# A helical minibinder against Ycf54

The target is Ycf54, a small protein, here from the PX clade. Its binding site is a largely helical surface where aliphatic and aromatic side chains are bordered by polar and positively charged ones.

Target sequence: MIIKKSKLSNDEKFVAKYYFVAASNKFLLLSEPLEEILRERVQHYKRIKKPIDFWLLRSPAFLQSEQMKEFKDSLANDCCAIVSTQQSFIVWLKLRLNHVAKGEFFAPTLDIPKPLSFDAKS

Starting binder, 72 residues: QELTEEEEEREEAMEEFRRFMRLFVRKFRFHMRMLMRYGRKSPRLRRYYMEMLMEALETLKEMLKIPIAKLQ

This is the structural model for those sequences.
Amino acid sequence: MIIKKSKLSNDEKFVAKYYFVAASNKFLLLSEPLEEILRERVQHYKRIKKPIDFWLLRSPAFLQSEQMKEFKDSLANDCCAIVSTQQSFIVWLKLRLNHVAKGEFFAPTLDIPKPLSFDAKS
Amino acid sequence: QELTEEEEEREEAMEEFRRFMRLFVRKFRFHMRMLMRYGRKSPRLRRYYMEMLMEALETLKEMLKIPIAKLQ
């Protein structure tokens, strides 16, 4: 579900569902053409004037949450993630980027207060 | 002529789906060819390519369950 600006005041924060793919930094950043994929999508969004709804997070903080405890057990310690509110993009990424883990979370919550934050201890 | 907001969102969703299907067909055919070529010779490669085919099918099932986001 995407939260639209025109529906809500600019100062309000609402819980939204986020989708993601995650894998080791080495796998995602070095052995897949991730930069080209994301750059192409940014350019496409600019052409159609669509606000960015996807982000690359190095050492994403949400993976350390209680929501992600069991999910994290299947991942390497040095992970990055591509996060989006657009489910179809994340499903496409799962197909495009072999061997990535896919998941979802709700934020902001007490467990995940800042969905797009990262941990400097990558 | 300008499209309505709903028509634009539907068109975007259809474009995303077509892009997904093009990728799916390409990857499915590739892994099927590799399974047919190497699957009898190597149990390890047979298992690997089978897993890739199954993962692609599961991902297709996930894509098919997504409502066109602009119709909600």
């Amino acid at each position: 579900m995407i939260i639209k600006k025109s529906k809500l005041s600019n100062d309000e924060k609402f819980v939204a569902k986020y989708y993601f793919v995650a894998a080791s930094n080495k796998f995602l950043l070095l052995s897949e053409p991730l930069e080209e994929i994301l750059r192409e999508r940014v350019q496409h969004y600019k052409r159609i004037k669509k606000p960015i709804d996807f982000w690359l997070l190095r050492s994403p903080a949400f993976l350390q949450s209680e929501q992600m405890k069991e999910f994290k057990d299947s991942l390497a310690n040095d992970c990055c993630a591509i996060v989006s509110t657009q489910q179809s993009f994340i499903v496409w990424l799962k197909l495009r980027l072999n061997h990535v883990a896919k998941g979802e979370f709700f934020a902001p919550t007490l467990d995940i207060p800042k969905p797009l934050s990262f941990d400097a201890k990558s | 002529q300008e499209l309505t907001e709903e028509e634009e969102e539907r068109e975007e969703a259809m474009e995303e789906f077509r892009r997904f299907m093009r990728l799916f067909v390409r990857k499915f055919r590739f892994h099927m060819r590799m399974l047919m070529r190497y699957g009898r010779k190597s149990p390890r490669l047979r298992r690997y390519y089978m897993e890739m085919l199954m993962e692609a099918l599961e991902t297709l099932k996930e894509m098919l369950k997504i409502p066109i986001a602009k119709l909600q």

All structures and outcomes here are computed, and none rests on a binding measurement.

On the binder's first helix, Phe20 and Leu23 cover target Trp92 and Leu95, flanked by binder Glu16 and Lys27. Thr59, Glu62 and Met63 on its second helix meet target Val91. Each round makes two substitutions in the baseline, the best binder so far, and is compared with it.

## The surface around target Leu95

Round 1. With Phe20 to Ile and Glu55 to Arg, the binder is predicted to grip the target far worse. The variant cannot be placed reliably. Isoleucine may cover target Trp92 and Leu95 less well than the broad phenyl ring, while arginine puts a positive charge where Glu55 grazes target Lys94. Either could be responsible.

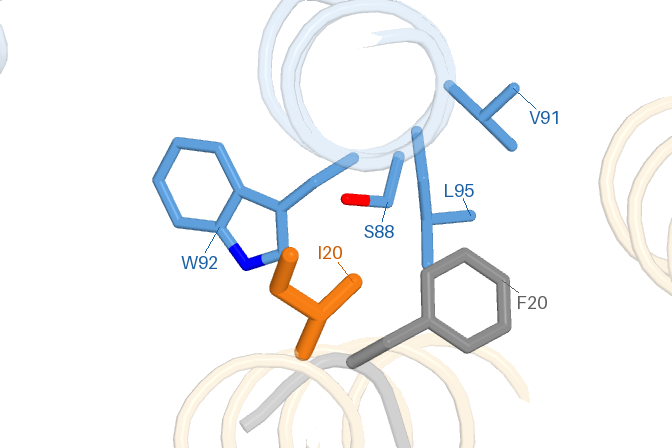
Phe20 to Ile overlaid on the baseline pose, with the old side chain gray, the new one orange, and target Ser88, Val91, Trp92 and Leu95 blue. Here and below, any dashes link polar atoms that lie close in one sampled model; the text follows the consensus of the predictions, so the two can differ.

Round 2. Binding is modelled for Leu23 to Ile and Ile66 to Leu, which together hurt it greatly. Binder Leu23 reaches target Trp92, Leu95 and Arg96, whereas isoleucine, branching nearer the backbone, keeps only Leu95. Binder loop residue 66 still meets target Gln87 and Ser88, and binder Phe24 gains contact with Leu95, so position 23 is the likelier cause.

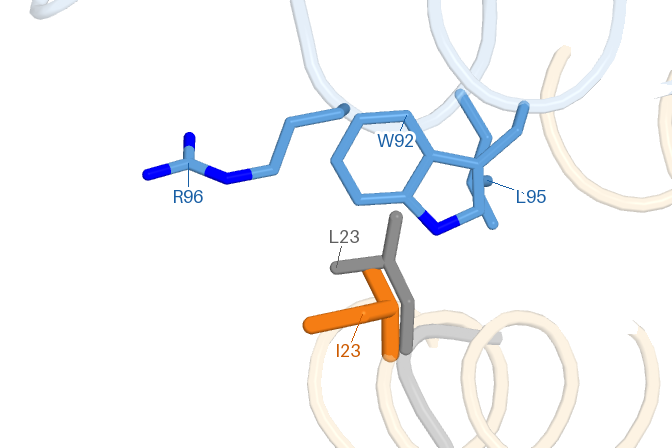
Leu23 to Ile beside target Trp92, Leu95 and Arg96.

Round 3. The variant with Phe20 to Tyr and Glu62 to Arg shows far poorer predicted binding. No dependable complex emerges. Tyrosine may push a hydroxyl into a nonpolar contact, and arginine reverses a charge that pairs with target Lys94 and Lys102.

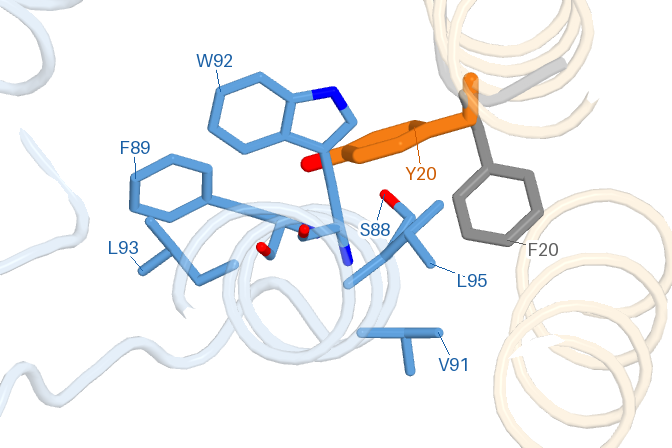
Phe20 to Tyr overlaid on the baseline pose, near target Val91, Trp92 and Leu95.

Round 4. With Lys27 to Tyr and Gln72 to His, the binder is expected to grip worse. Tyrosine keeps the contact with target Leu95 and the hydrogen bond to target Asn98, but lacks lysine's bond to the Leu95 backbone. Binder Thr59 also loses target Val91 and Leu95, although binder Phe24 gains Leu95. Position 72 makes no lasting contact in either form, which points toward the tyrosine.

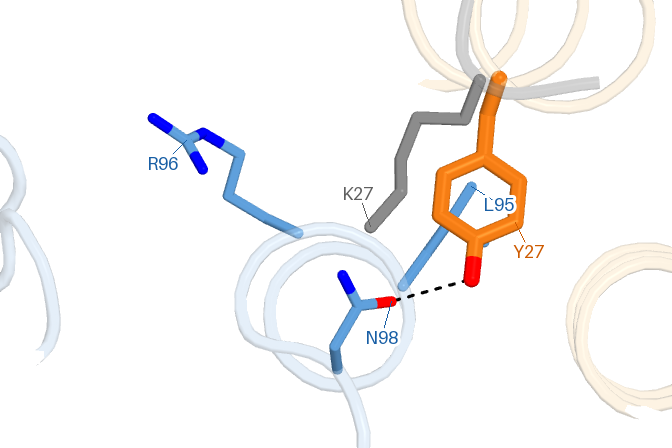
Lys27 to Tyr beside target Leu95, Arg96 and Asn98.

## Target Val91 and the charged rim

Round 5. Glu8 to Lys and Thr59 to Ser together help computed binding, and this variant replaces the starting design as the baseline. Position 8 has no persistent target contact before or after. Threonine rests against target Val91 and Leu95, while the smaller serine only brushes them and Lys94. These contacts do not explain the gain.

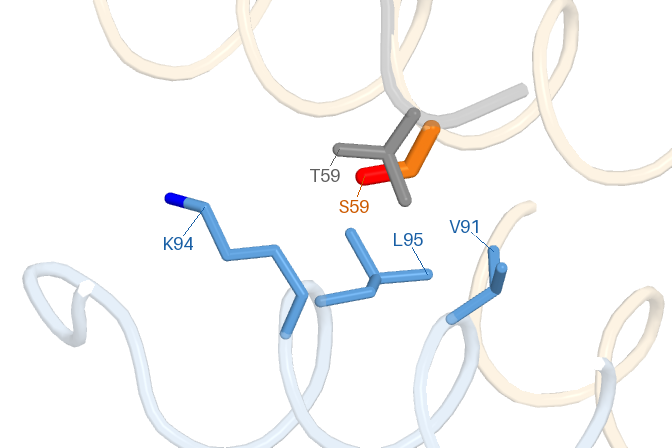
Thr59 to Ser beside target Val91, Lys94 and Leu95.

Round 6. The variant with Glu16 to His and Phe24 to Leu shows essentially unchanged predicted binding and is not kept. Histidine trades the salt bridge to target Arg41 for contact with target Ser88, and leucine sits more fully against target Leu95. New contacts elsewhere may offset the lost bridge: binder Glu12 and the Gln72 backbone hydrogen-bond to target His44 and Arg41 respectively, and binder Tyr48 meets target His99.

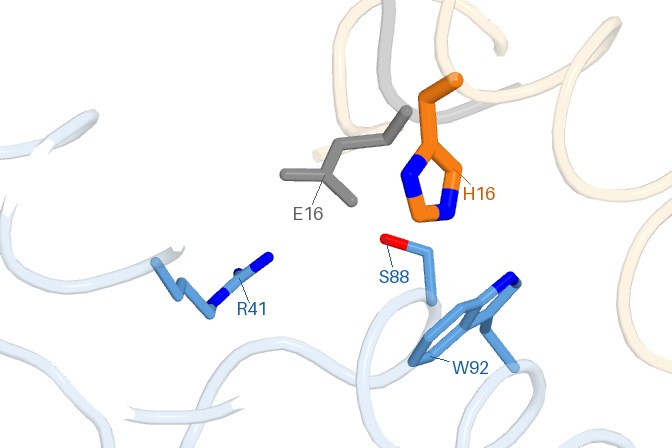
Glu16 to His beside target Arg41, Ser88 and Trp92.

Round 7. With Met52 to Phe and Glu62 to Asp, the modelled grip is about the same, and the baseline stands. The shorter acid still touches target Val91 and pairs with target Lys102, suggesting that its length is not critical. Position 52 exchanges a faint contact with target His99 for packing against Leu95, with no net benefit.

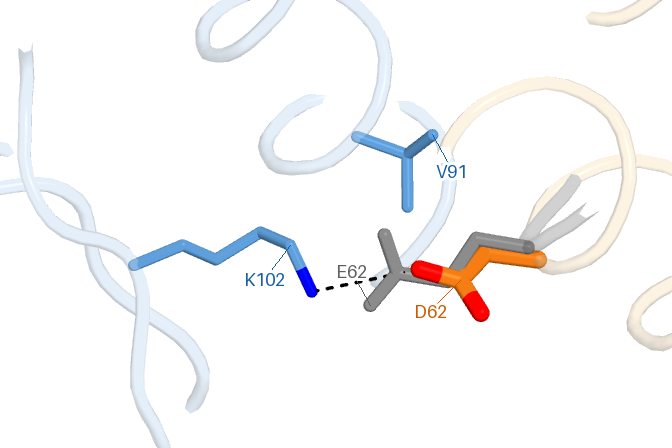
Glu62 to Asp beside target Val91 and Lys102.

## The polar flanks at target Asn98 and Arg41

Round 8. Binding is modelled for Lys27 to Arg and Ile66 to Val, which hurt it severely. The binder's placement becomes uncertain. Arginine retains the charge, but its broad tip may not fit lysine's hydrogen bonds to target Leu95 and Asn98. Valine also offers less surface to target Gln87 and Ser88.

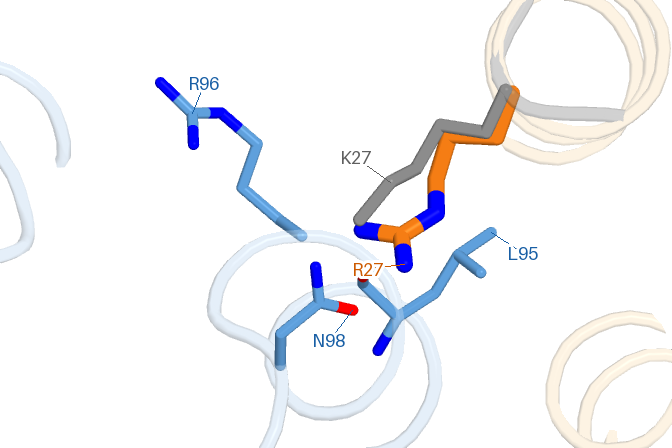
Lys27 to Arg overlaid on the baseline pose, near target Leu95, Arg96 and Asn98.

Round 9. The variant with Glu16 to Ser and Leu64 to Glu shows much poorer computed binding. It has no trustworthy bound arrangement. Serine cannot form the salt bridge to target Arg41. Binder Leu64 has no regular target contact, so a charge there might instead disturb the binder's own fold.

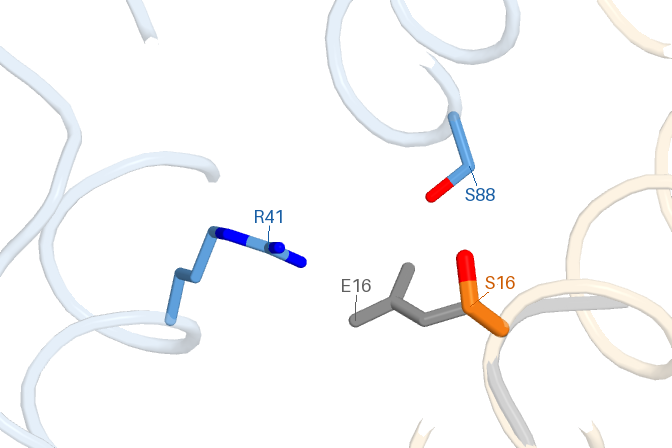
Glu16 to Ser overlaid on the baseline pose, near target Arg41 and Ser88.

Round 10. With Phe24 to Thr and Lys27 to Leu, the binder is predicted to grip about as well, and neither substitution is retained. The pose changes, however. Both positions leave target Leu95: the leucine lies against target Phe54 and the threonine skims target Leu56. The result therefore says little about their fit in the original pose.

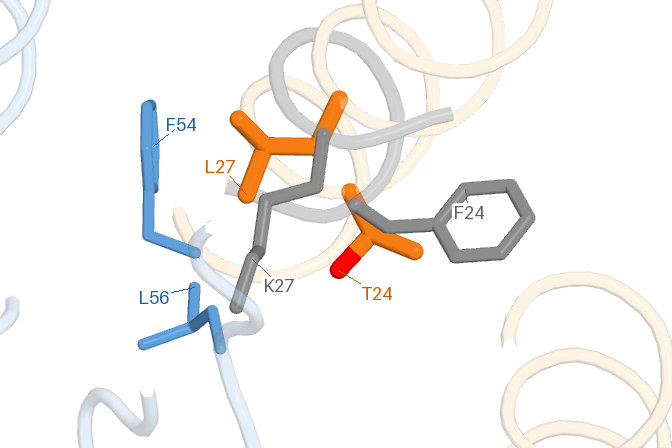
Lys27 to Leu and Phe24 to Thr near target Phe54 and Leu56, with the old binder overlaid on the new pose.

Round 11. Lys27 to Met and Glu55 to Asp neither help nor hurt modelled binding, leaving the baseline in place. Methionine keeps the contact with target Leu95 without either of lysine's hydrogen bonds, suggesting that those bonds are dispensable. Neither acid at position 55 engages the target consistently.

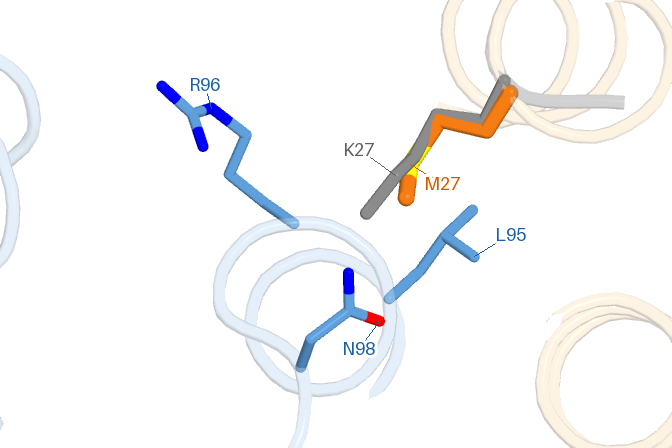
Lys27 to Met beside target Leu95, Arg96 and Asn98.

Round 12. The variant with Lys27 to His and Met52 to Asn shows about the same predicted binding and is set aside. Histidine likewise keeps target Leu95 and drops the hydrogen bonds, so the lost backbone bond alone is unlikely to explain round 4. The asparagine only grazes target Asn98 and His99, while binder Glu12 and Phe24 gain contacts with target His44 and Leu95 respectively.

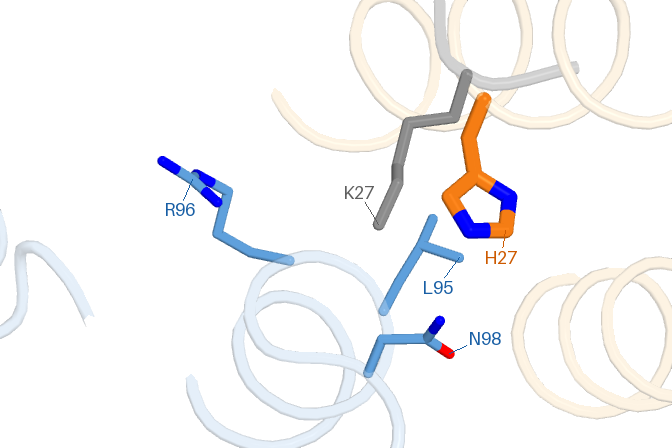
Lys27 to His beside target Leu95, Arg96 and Asn98.

## The surface around target Trp92 and Ser88

Round 13. With Leu23 to Ser and Ile66 to Arg, the expected grip is far worse. No reliable placement is found. Serine is probably too small and polar to replace leucine across target Trp92, Leu95 and Arg96, and a long, charged arginine may fit poorly against target Gln87 and Ser88.

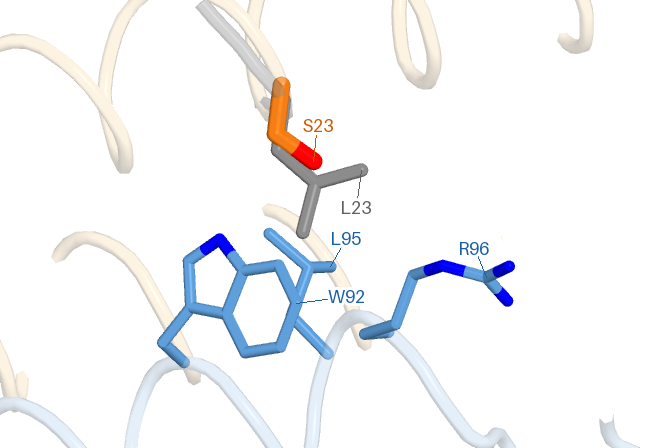
Leu23 to Ser overlaid on the baseline pose, near target Trp92, Leu95 and Arg96.

Round 14. Binding is computed for Glu16 to Asp and Phe20 to Trp, which hurt it greatly. The complex is too uncertain to assign new contacts. Aspartate shortens the acid facing target Arg41, while the larger indole may crowd target Trp92 and Leu95.

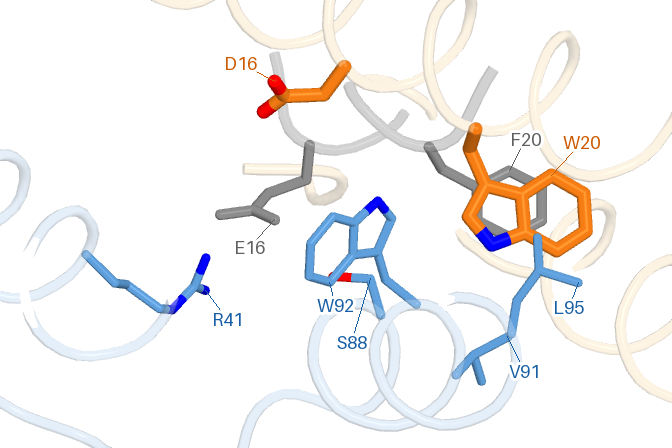
Phe20 to Trp and Glu16 to Asp with target Arg41, Ser88, Val91, Trp92 and Leu95.

Round 15. The variant with Leu23 to Met and Glu62 to Ile shows far poorer predicted binding. Methionine retains leucine's target partners. Isoleucine touches target Gln87 and Val91 but cannot pair with Lys102. The lost salt bridge is a plausible cause, although the more flexible methionine may contribute.

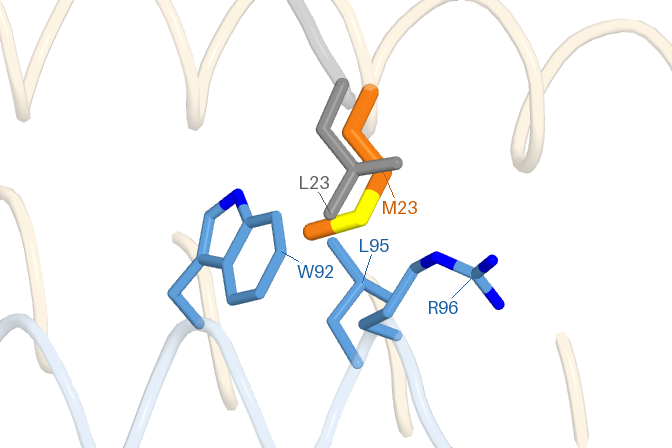
Leu23 to Met beside target Trp92, Leu95 and Arg96.

Round 16. With Glu16 to Asp and His31 to Tyr, the binder is predicted to grip better and becomes the baseline. Aspartate keeps the salt bridge to target Arg41 and settles against target Ser88 and Phe89, hydrogen-bonding to Ser88 and the Phe89 backbone. Binder Lys8 now bonds to the backbones of target Ile48 and Lys49 and touches Lys50, while binder Leu23 loses target Trp92. Position 31 has no sustained target contact in either form, so aspartate is the likelier contributor, though it is never tested alone. This also suggests that tryptophan is the main liability in round 14.

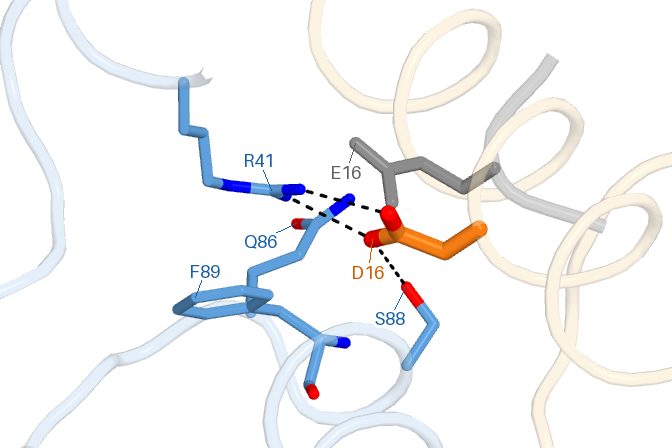
Glu16 to Asp beside target Arg41, Gln86, Ser88 and Phe89.

## The whole interface

The best design carries Glu8 to Lys, Glu16 to Asp, His31 to Tyr and Thr59 to Ser, and its predicted binding is far better than that of the starting binder.

Final sequence: QELTEEEKEREEAMEDFRRFMRLFVRKFRFYMRMLMRYGRKSPRLRRYYMEMLMEALESLKEMLKIPIAKLQ

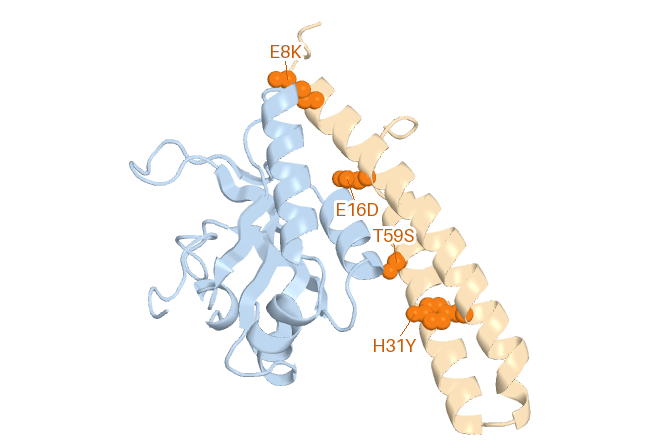
The final complex, with the target pale blue, the binder pale orange and side chains that differ from the start as orange spheres.

Because substitutions come in pairs, preferences at single positions are inferences. The predictions favor a nonpolar center, with binder Phe20 over target Val91, Trp92 and Leu95, and binder Leu23 against target Leu95 and Arg96. Binder Met63 and Ile66 extend this surface toward target Ser88. Around it, they favor a short acid at position 16 between target Arg41 and Ser88, and either acid at position 62 facing target Lys102. Binder Lys8 and Glu12 add peripheral hydrogen bonds. Position 27 appears to accept lysine, methionine or histidine against target Leu95.

The predictions argue against removing the acid at position 62 or placing tyrosine or arginine at position 27. They also discourage reshaping binder Phe20, Leu23 or Ile66, since every variant that alters one of these, even conservatively, fares far worse.